A minibinder for an Azospirillum oryzae transglycosylase SLT domain-containing protein

Target sequence: MLNGRSHKSSCVCGKRTRIGMALAVAVLSGSIEVGKPAMAFDLGRSAWSKVAAEYGLDPYLLYAVALVESRKGKEGGIAPSPFAIATASQSFQPSGREEAIRILDREMRNGRNVAIGLMQISLKDHGRQVEHAVDLFDPLKNLRLGARVLNEGLQTDHPEIAVRIGRYNAWQRTDVARLYGQRVLGVCGRLRQLARASGARVRPSLCESAFVAQQKVGNP

Starting binder sequence: MKKKKYLVSLKILFKGEWLNFAPIVVSEDKLEKFLKKLKELIKKYSKKKIEKVRVSIKEVEDDPFFVGFFNPEDLLDWEFEALFNL

Predicted structure:
């Protein structure tokens, strides 16, 4: 949404601020709708929602886990990374699939456990569920397996939702799982808040309840 | 030096259905390169009968998700592949 401002005409007072812009991208086979700058933050009818539905998951929760796990950070953007690789001592940011495979092969030859792709799937814990380790660089296979693992943690009997989410990262360490799950819930809640502000239909989920509980009391 | 950040949202109309991509946050110094890459990806997948593309760009707070930043050039390629292989 663009906010209008009075023009600044004096160097003594520089209070004017410009917020927002709109940019069109040309489409080769269709038309571009350029106009209203309404932000459309909506995971409905997305690859994320389709995979999440296979396990009855909130798509914003699934995306939040992927962000926490595989966003590997240089400047430029925020998103999960399909070629992220990590061991206990090091993380790698390959430039593409071929480099990722070379790194994976090297780390496996050296006997190291490797976490792979969008959801950082542990070969030690879940490698038996794929035919080849390199299959975990396939984004859909990785995401589906990650969603299954997340759901398995959610189905455990611990009373705290944060712990159950955090078992994705640390199955046996409740204190570690809790911190991880709290981080994921915070991200999930913000994503859902942005989606609602964009007019997306967002179904009730555990993220919304936990996000409200985490907000501090006192700001009017 | 603080750079402006932009939330970029992409929707495509494919076989009569609007499909959404996960929005991404892109810094101002990377936005032009990102949009160039997006144009290339739309062209790459145009044979899938994309009917329309809708892009929304809005300035947002610095790191609204408490997540790092990385090169956005690779972000959308996998999601196009994933979406059209479901």
């Amino acid at each position: 949404m663009l906010n209008g401002r009075s023009h600044k005409s004096s160097c003594v007072c520089g209070k004017r601020t410009r917020i927002g812009m709109a940019l069109a991208v040309a489409v080769l086979s269709g038309s571009i709708e350029v106009g209203k700058p309404a932000m459309a933050f909506d995971l409905g009818r997305s690859a994320w929602s389709k995979v999440a539905a296979e396990y009855g998951l909130d798509p914003y929760l699934l995306y939040a886990v992927a962000l926490v796990e595989s966003r590997k950070g240089k400047e430029g953007g925020i998103a999960p990374s399909p070629f992220a690789i990590a061991t206990a001592s090091q993380s790698f940011q390959p430039s593409g699939r071929e480099e990722a495979i070379r790194i994976l092969d090297r780390e496996m030859r050296n006997g190291r456990n490797v976490a792979i792709g969008l959801m950082q799937i542990s070969l030690k814990d879940h490698g038996r569920q794929v035919e080849h380790a390199v299959d975990l660089f396939d984004p859909l296979k990785n995401l589906r397996l990650g969603a299954r693992v997340l759901n398995e943690g959610l189905q455990t009997d611990h009373p705290e939702i944060a712990v159950r989410i955090g078992r994705y990262n640390a199955w046996q360490r409740t204190d570690v799982a809790r911190l991880y799950g709290q981080r994921v819930l915070g991200v999930c809640g913000r994503l859902r808040q942005l989606a609602r502000a964009s007019g997306a239909r967002v179904r009730p989920s555990l993220c919304e309840s936990a996000f409200v509980a985490q907000q501090k009391v006192g700001n009017p | 030096m603080k750079k402006k950040k932009y939330l970029v949202s992409l929707k495509i109309l494919f076989k009569g259905e609007w499909l959404n991509f996960a929005p991404i946050v892109v810094s101002e110094d990377k936005l032009e390169k990102f949009l160039k890459k997006l144009k290339e990806l739309i062209k790459k997948y145009s044979k899938k009968k994309i009917e329309k593309v809708r892009v929304s760009i809005k300035e947002v707070e610095d790191d609204p998700f408490f997540v790092g930043f990385f090169n956005p050039e690779d972000l959308l390629d996998w999601e196009f592949e994933a979406l059209f292989n479901l």

The starting binder lays its strands along target loop residues Ala40 to Arg45 and Gly76 to Ile78, while its second helix rests against target Trp48, Pro82 and Leu140. Every effect described here rests on how a computed structure's interface is scored, so neither structures nor outcomes are measured. Each candidate carries substitutions in the template, the best binder so far.

1. Q: What follows from valine in place of Ser9 and lysine in place of Glu51, both in strands? A: The candidate is predicted to bind far better and becomes the template. Ser9 hydrogen-bonds to the backbone of target Ala40; Val9 instead packs against target Met39 and Phe41, greasy neighbours that plausibly suit it. The binder shifts, and its Lys11 now bonds to that backbone. Lys51, like the glutamate, only grazes the target, but the two substitutions are not tested separately.

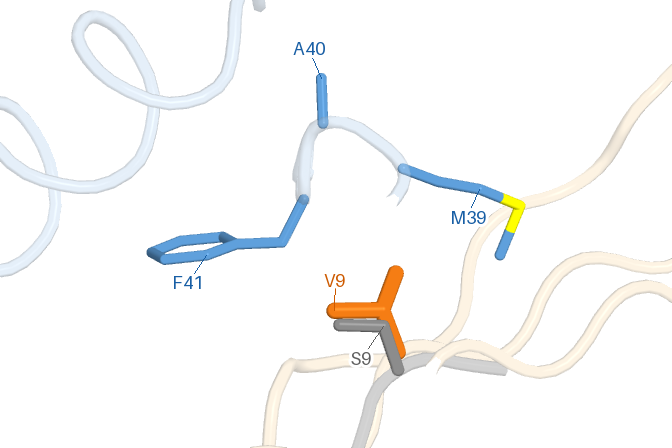
Valine in place of Ser9 beside target Met39, Ala40 and Phe41, with the old side chain gray, the new one orange and target residues blue. In every panel, a dashed line is a polar contact in that particular model; the text follows the consensus of the predictions, so the two can differ.

2. Q: How does tyrosine in place of Phe21, with phenylalanine in place of Lys39, fare? A: Computed binding drops sharply, and the template stays. In the template, loop residue Phe21 brushes target Asp42 and Leu43, and Lys39 in the first helix leans on target Ala26. Added bulk may crowd either spot, but no reliable pose emerges to show it.

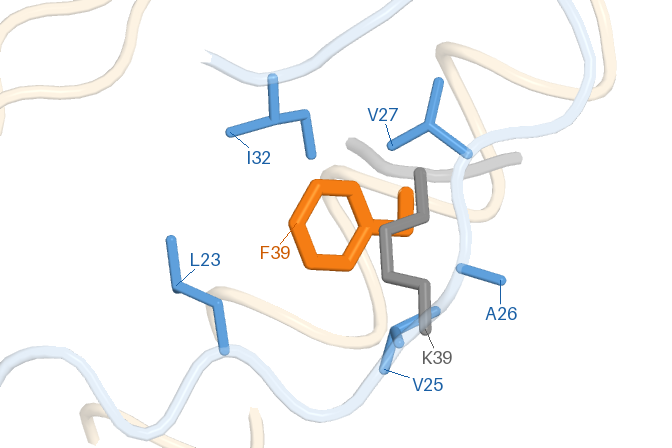
Phenylalanine in place of Lys39 near target Val25, Ala26 and Val27.

3. Q: What about glutamate in place of Tyr6 and methionine in place of Leu75? A: This candidate is inferior by the score and is set aside. Neither original residue has a stable contact, whereas Glu6 pairs with target Arg18 and Met75 reaches target Trp48, Pro82 and Leu118. However, the binder moves, separating its Ala22 from target Trp48 and its Pro23 from target Tyr63. Those losses may outweigh the gains.

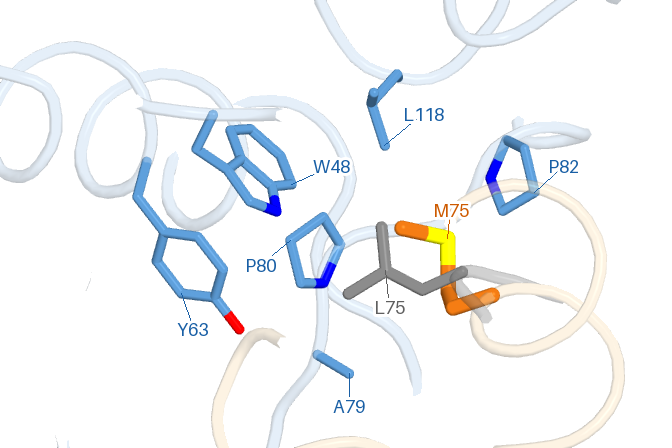
Methionine in place of Leu75 among target Trp48, Pro82 and Leu118.

4. Q: What happens with serine in place of Lys51, asparagine in place of Lys52, leucine in place of Gly68 and threonine in place of Leu83? A: The set is predicted to be severely damaging and is dropped. Neutral asparagine cannot reproduce Lys52's salt bridge to target Glu33, and the other positions have little or no contact. Without a trustworthy pose, the cause stays open.

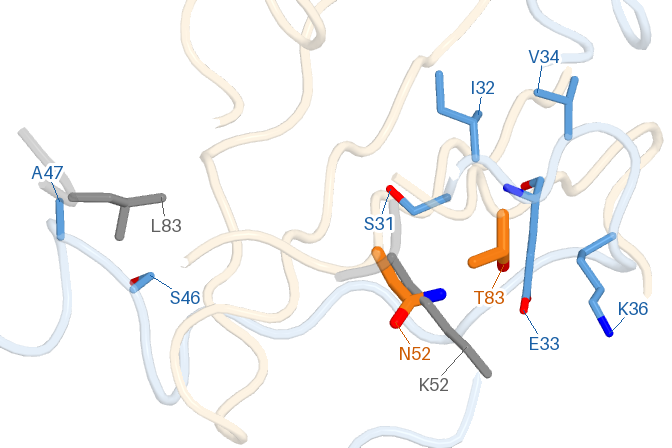
Asparagine in place of Lys52 and threonine in place of Leu83, overlaid on the template's pose near target Glu33, Ser46 and Ala47.

5. Q: How does the binder respond to valine in place of Pro23 and proline in place of Phe69, both in loops? A: It is predicted to bind much worse, so neither is kept. Pro23 sits against target Phe41 and Tyr63, while Phe69 has no lasting contact. Removing or adding proline changes the shapes a loop can take, which may be why no dependable pose is found.

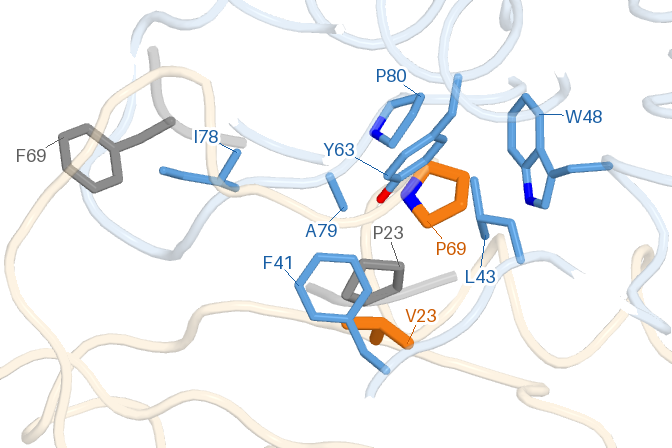
Proline in place of Phe69 and valine in place of Pro23, overlaid on the template's pose near target Phe41, Tyr63 and Ile78.

6. Q: What does glutamate in place of loop residue Phe70 do alone? A: Computed binding goes up, making this the template. Neither side chain holds a steady contact, so the benefit appears indirect. The binder resettles with its Phe69 on target Ala79 and Ser81 and its Asp74 on target Phe83, although Val9 leaves target Phe41 and Lys11 loses its backbone bond.

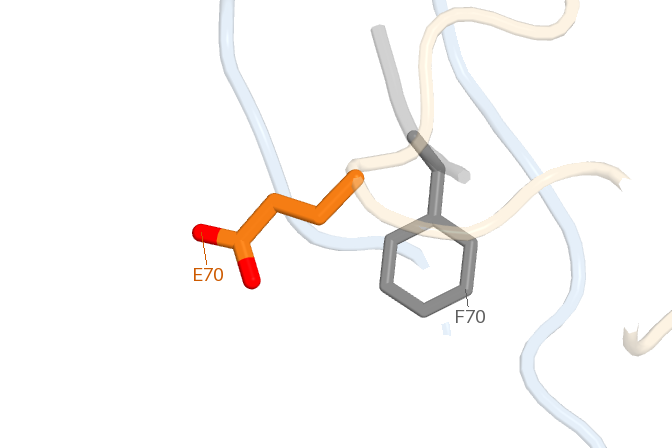
Glutamate in place of Phe70, with the old binder overlaid on the new pose and no target residue near enough to draw.

7. Q: What comes of histidine in place of Trp18 and isoleucine in place of Glu81? A: The pair is far inferior by the score and is discarded. Trp18 only skims target Arg45, but Glu81 in the second helix forms a salt bridge with target Arg97 and packs on target Pro139. Isoleucine would remove both that bridge and a possible repulsion from target Asp138. The bridge may matter more, though the candidate has no reliable pose.

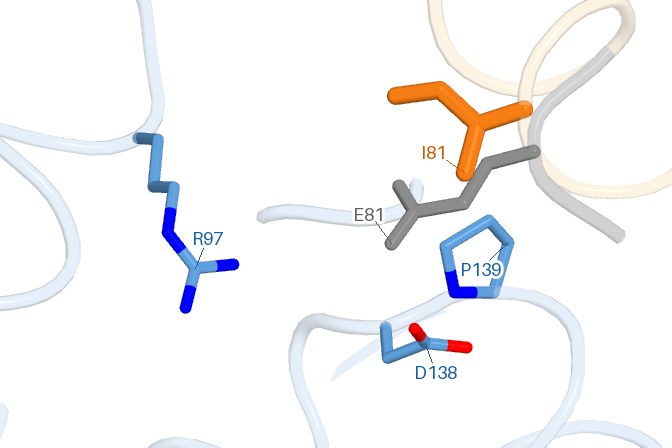
Isoleucine in place of Glu81 near target Arg97, Asp138 and Pro139.

8. Q: What about aspartate in place of Leu35, methionine in place of Phe66, arginine in place of Glu79 and leucine in place of Glu81? A: Computed binding falls steeply, leaving the template unchanged. The link to target Arg97 is again removed. The other positions contact the target weakly at most, though a charge at 35 could unsettle the binder's first helix. The pose is too uncertain to separate these explanations.

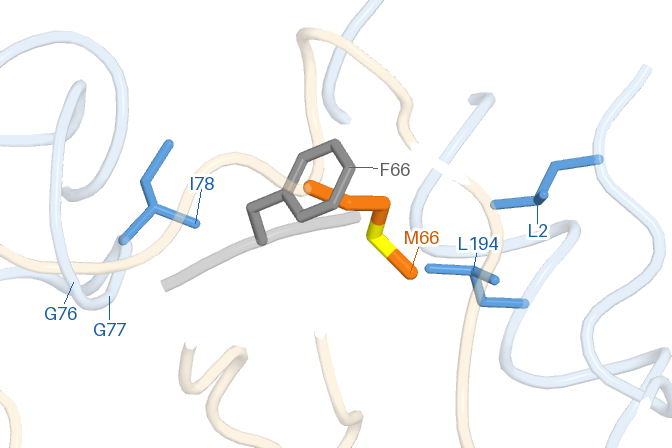
Methionine in place of Phe66 near target Gly77, Ile78 and Leu194.

9. Q: How do leucine in place of Lys4 and asparagine in place of Phe69 fare? A: They are predicted to be advantageous and enter the template. Phe69 spreads over target Lys72, Ala79, Pro80 and Ser81. The smaller Asn69 keeps Ala79 and hydrogen-bonds to the Pro80 backbone, while a shift brings binder Lys39 onto target Leu28. Position 4 stays off the interface, so the polar fit at 69 is the likelier, though unproven, cause.

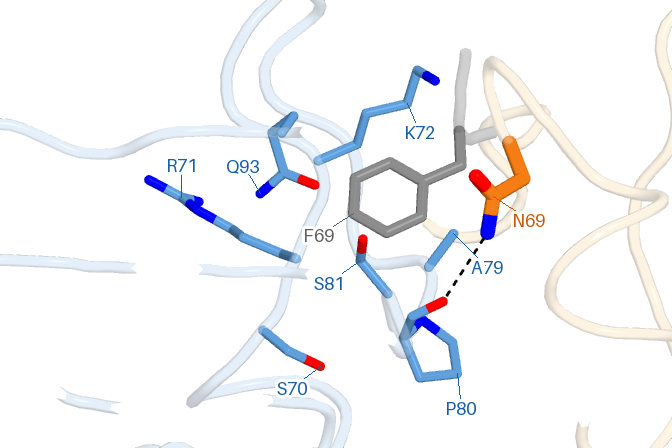
Asparagine in place of Phe69 beside target Lys72, Ala79, Pro80 and Ser81.

10. Q: What results from serine in place of Pro23 and arginine in place of Lys52? A: The candidate is predicted to bind far worse and is not retained; its pose is unresolved. Arginine preserves the charge of Lys52, which now just brushes target Ser29 and Ser31. Serine gives up the rigid ring resting on target Phe41, a plausible cost, although both positions have only been changed alongside others.

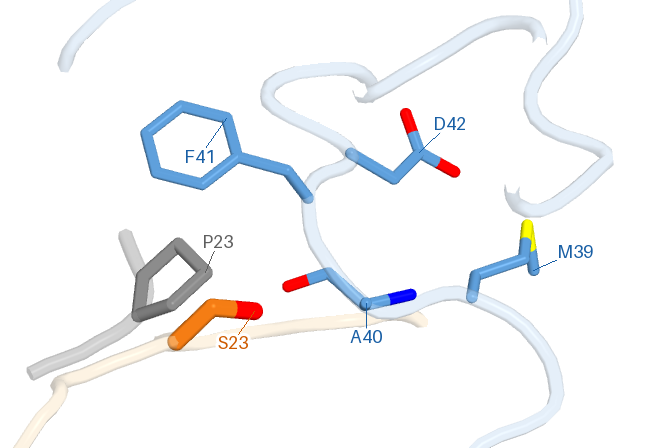
Serine in place of Pro23, overlaid on the template's pose near target Ala40, Phe41 and Asp42.

11. Q: What is the effect of lysine in place of Arg54, in the fourth strand? A: Computed binding goes down, and arginine stays. Arg54 packs against target Glu33 and forms a salt bridge with it, whereas Lys54 lies on target Met39. Positive charge alone seems insufficient; arginine's longer reach and broad, flat tip probably suit this carboxylate.

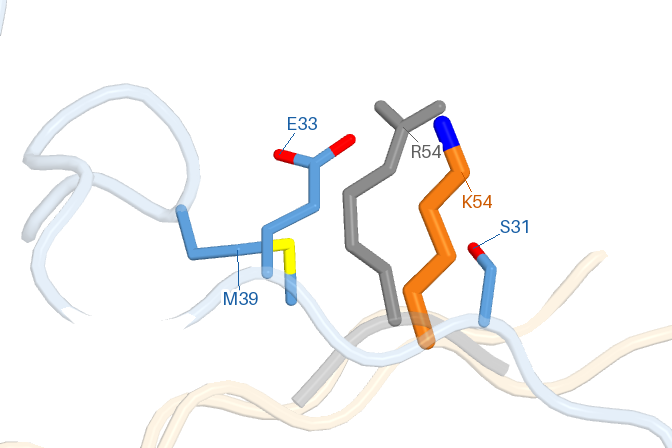
Lysine in place of Arg54 near target Glu33 and Met39.

12. Q: What follows from phenylalanine in place of Leu19 and serine in place of Val55? A: The pair is predicted to be tolerated, with essentially no change, and the template stands. Leu19 grazes target Arg45, while Phe19 packs on target Lys50. Val55's nonpolar contact with target Ile32 gives way to a faint touch on target Met39. Gain and loss may cancel.

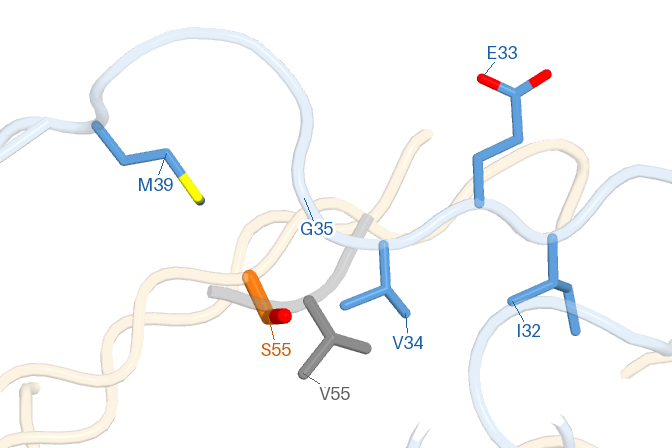
Serine in place of Val55 near target Ile32 and Met39.

13. Q: How about phenylalanine in place of Leu7, alanine in place of Lys11, lysine in place of Glu17 and serine in place of Lys58? A: The candidate is inferior by the score and is passed over. Phe7 gains a contact with target Phe41, and little changes at 11 or 58. Reversing the charge at 17 removes a salt bridge to target Arg45, which may be the greater effect.

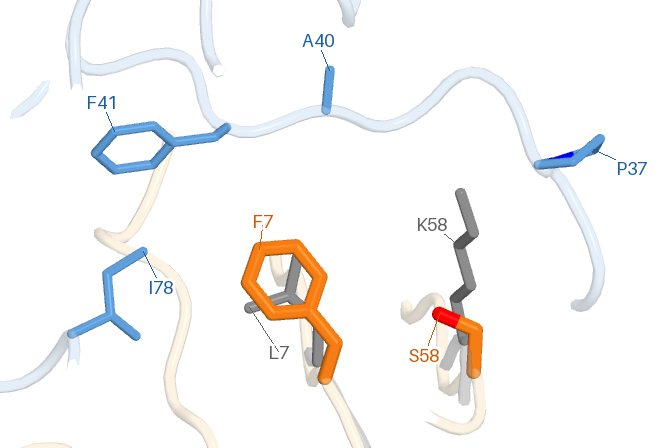
Phenylalanine in place of Leu7 and serine in place of Lys58 near target Pro37, Phe41 and Ile78.

14. Q: What happens with glutamine in place of Lys11, leucine in place of Phe14, leucine in place of Ile50 and glutamate in place of Val67? A: The candidate is predicted to bind better and becomes the template. The new side chains hardly explain this: Glu67 only skims target Gly77, where Val67 packs, and the rest have no steady contact. Elsewhere, binder Glu17 pairs with target Lys50, Leu19 settles on target Arg45 and Trp78 reaches target Ala47, while Glu79 loses a hydrogen bond to target Trp48.

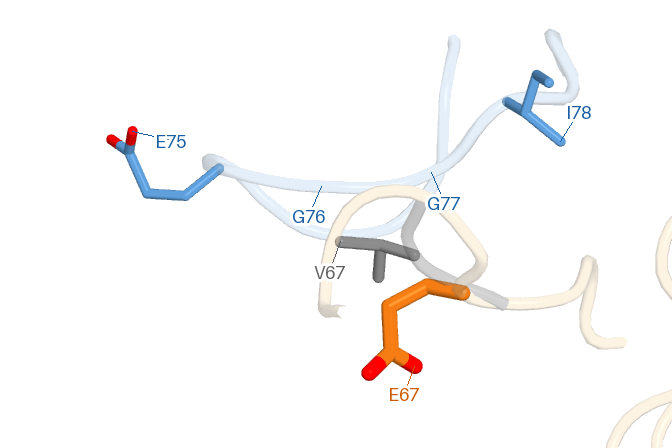
Glutamate in place of Val67 beside target Gly76, Gly77 and Ile78.

15. Q: What do arginine in place of Glu79 and aspartate in place of Leu86 do? A: They are predicted to be highly damaging and are left out. Glu79 just brushes target Trp48, but the terminal Leu86 nestles against target Ala47, Lys50 and Leu140. A short, charged aspartate would suit this largely nonpolar contact poorly. Still, no credible pose emerges, and Arg79 also appears in candidate 8.

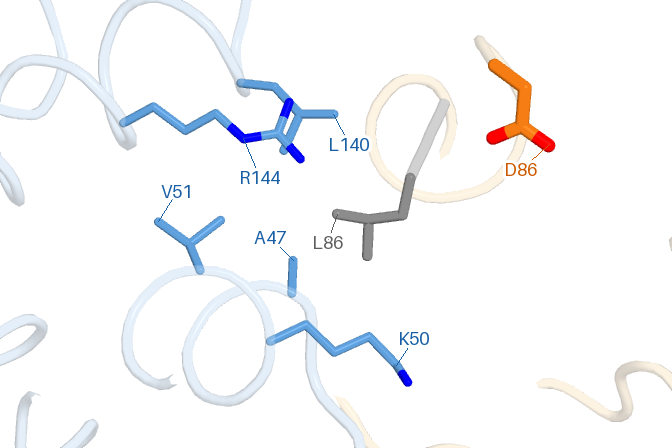
Aspartate in place of Leu86, overlaid on the template's pose near target Ala47, Lys50 and Leu140.

16. Q: How do tyrosine in place of Glu17 and arginine in place of Asp63 fare? A: Computed binding goes down greatly, so the template remains. Glu17 forms a salt bridge with target Lys50, and Asp63 with target Arg190; neither replacement finds a partner. The binder also shifts, pulling its Val25 off target Ile78. These basic target residues appear to favor acidic neighbours.

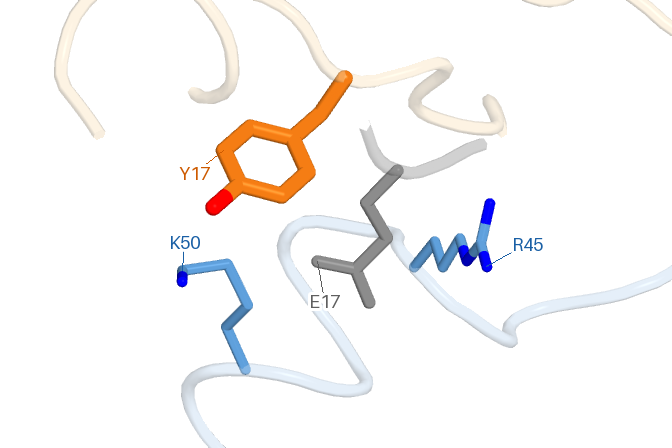
Tyrosine in place of Glu17 near target Arg45 and Lys50.

17. Q: What comes of tryptophan in place of Leu4 and valine in place of Leu35? A: Computed binding is about level, and the template is kept. Neither position steadily touches the target before or after, which may explain the tolerance. Binder Ile42 gains a contact with target Ile32 as Lys39 loses one with target Val27.

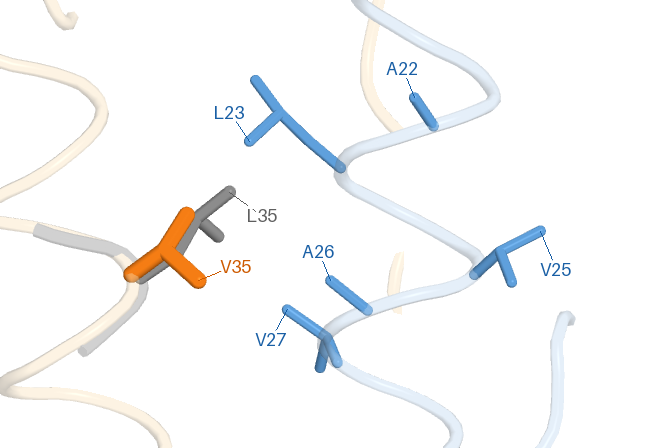
Valine in place of Leu35 near target Leu23, Ala26 and Val27.

The best design is candidate 14, which also inherits the substitutions of candidates 1, 6 and 9. It is predicted to bind far better than the starting binder, with a confidently modelled interface.

Final binder sequence: MKKLKYLVVLQILLKGEWLNFAPIVVSEDKLEKFLKKLKELIKKYSKKKLKKVRVSIKEVEDDPFFEGNENPEDLLDWEFEALFNL

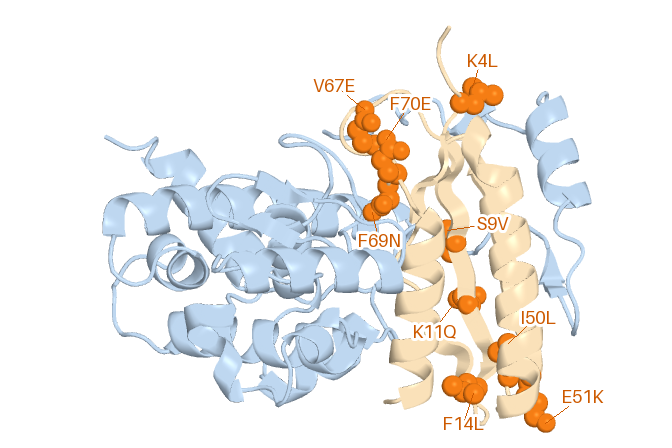
The final complex, with the target pale blue, the binder pale orange and side chains that differ from the start as orange spheres.

The predictions favor a binder with nonpolar anchors and well-placed charges. Binder Trp78 lies among target Trp48, Pro82, Leu118 and Pro139, Leu86 covers target Ala47 and Leu140, and Phe65 packs on target Ile78 and Leu191. Binder Asn20 and Phe65 also hydrogen-bond to the target's loop backbone. Of these positions, only 86 is varied, so their roles are read mainly from the modelled structure.

Along the target's loops, the predictions favor valine at binder position 9, proline at 23 against target Phe41, and a small polar side chain at 69 for target Pro80 and Ser81. Acids are preferred at binder positions 17, 63 and 81, facing target Lys50, Arg190 and Arg97. Single substitutions give the clearest evidence: arginine over lysine at 54, facing target Glu33, and glutamate over phenylalanine at 70.

The predictions disfavor candidates that remove those salt bridges, replace Pro23 or Lys52, or put aspartate at 86 or arginine at 79, although combined substitutions leave the individual causes uncertain. Extra packing is best avoided when it comes at the cost of established contacts.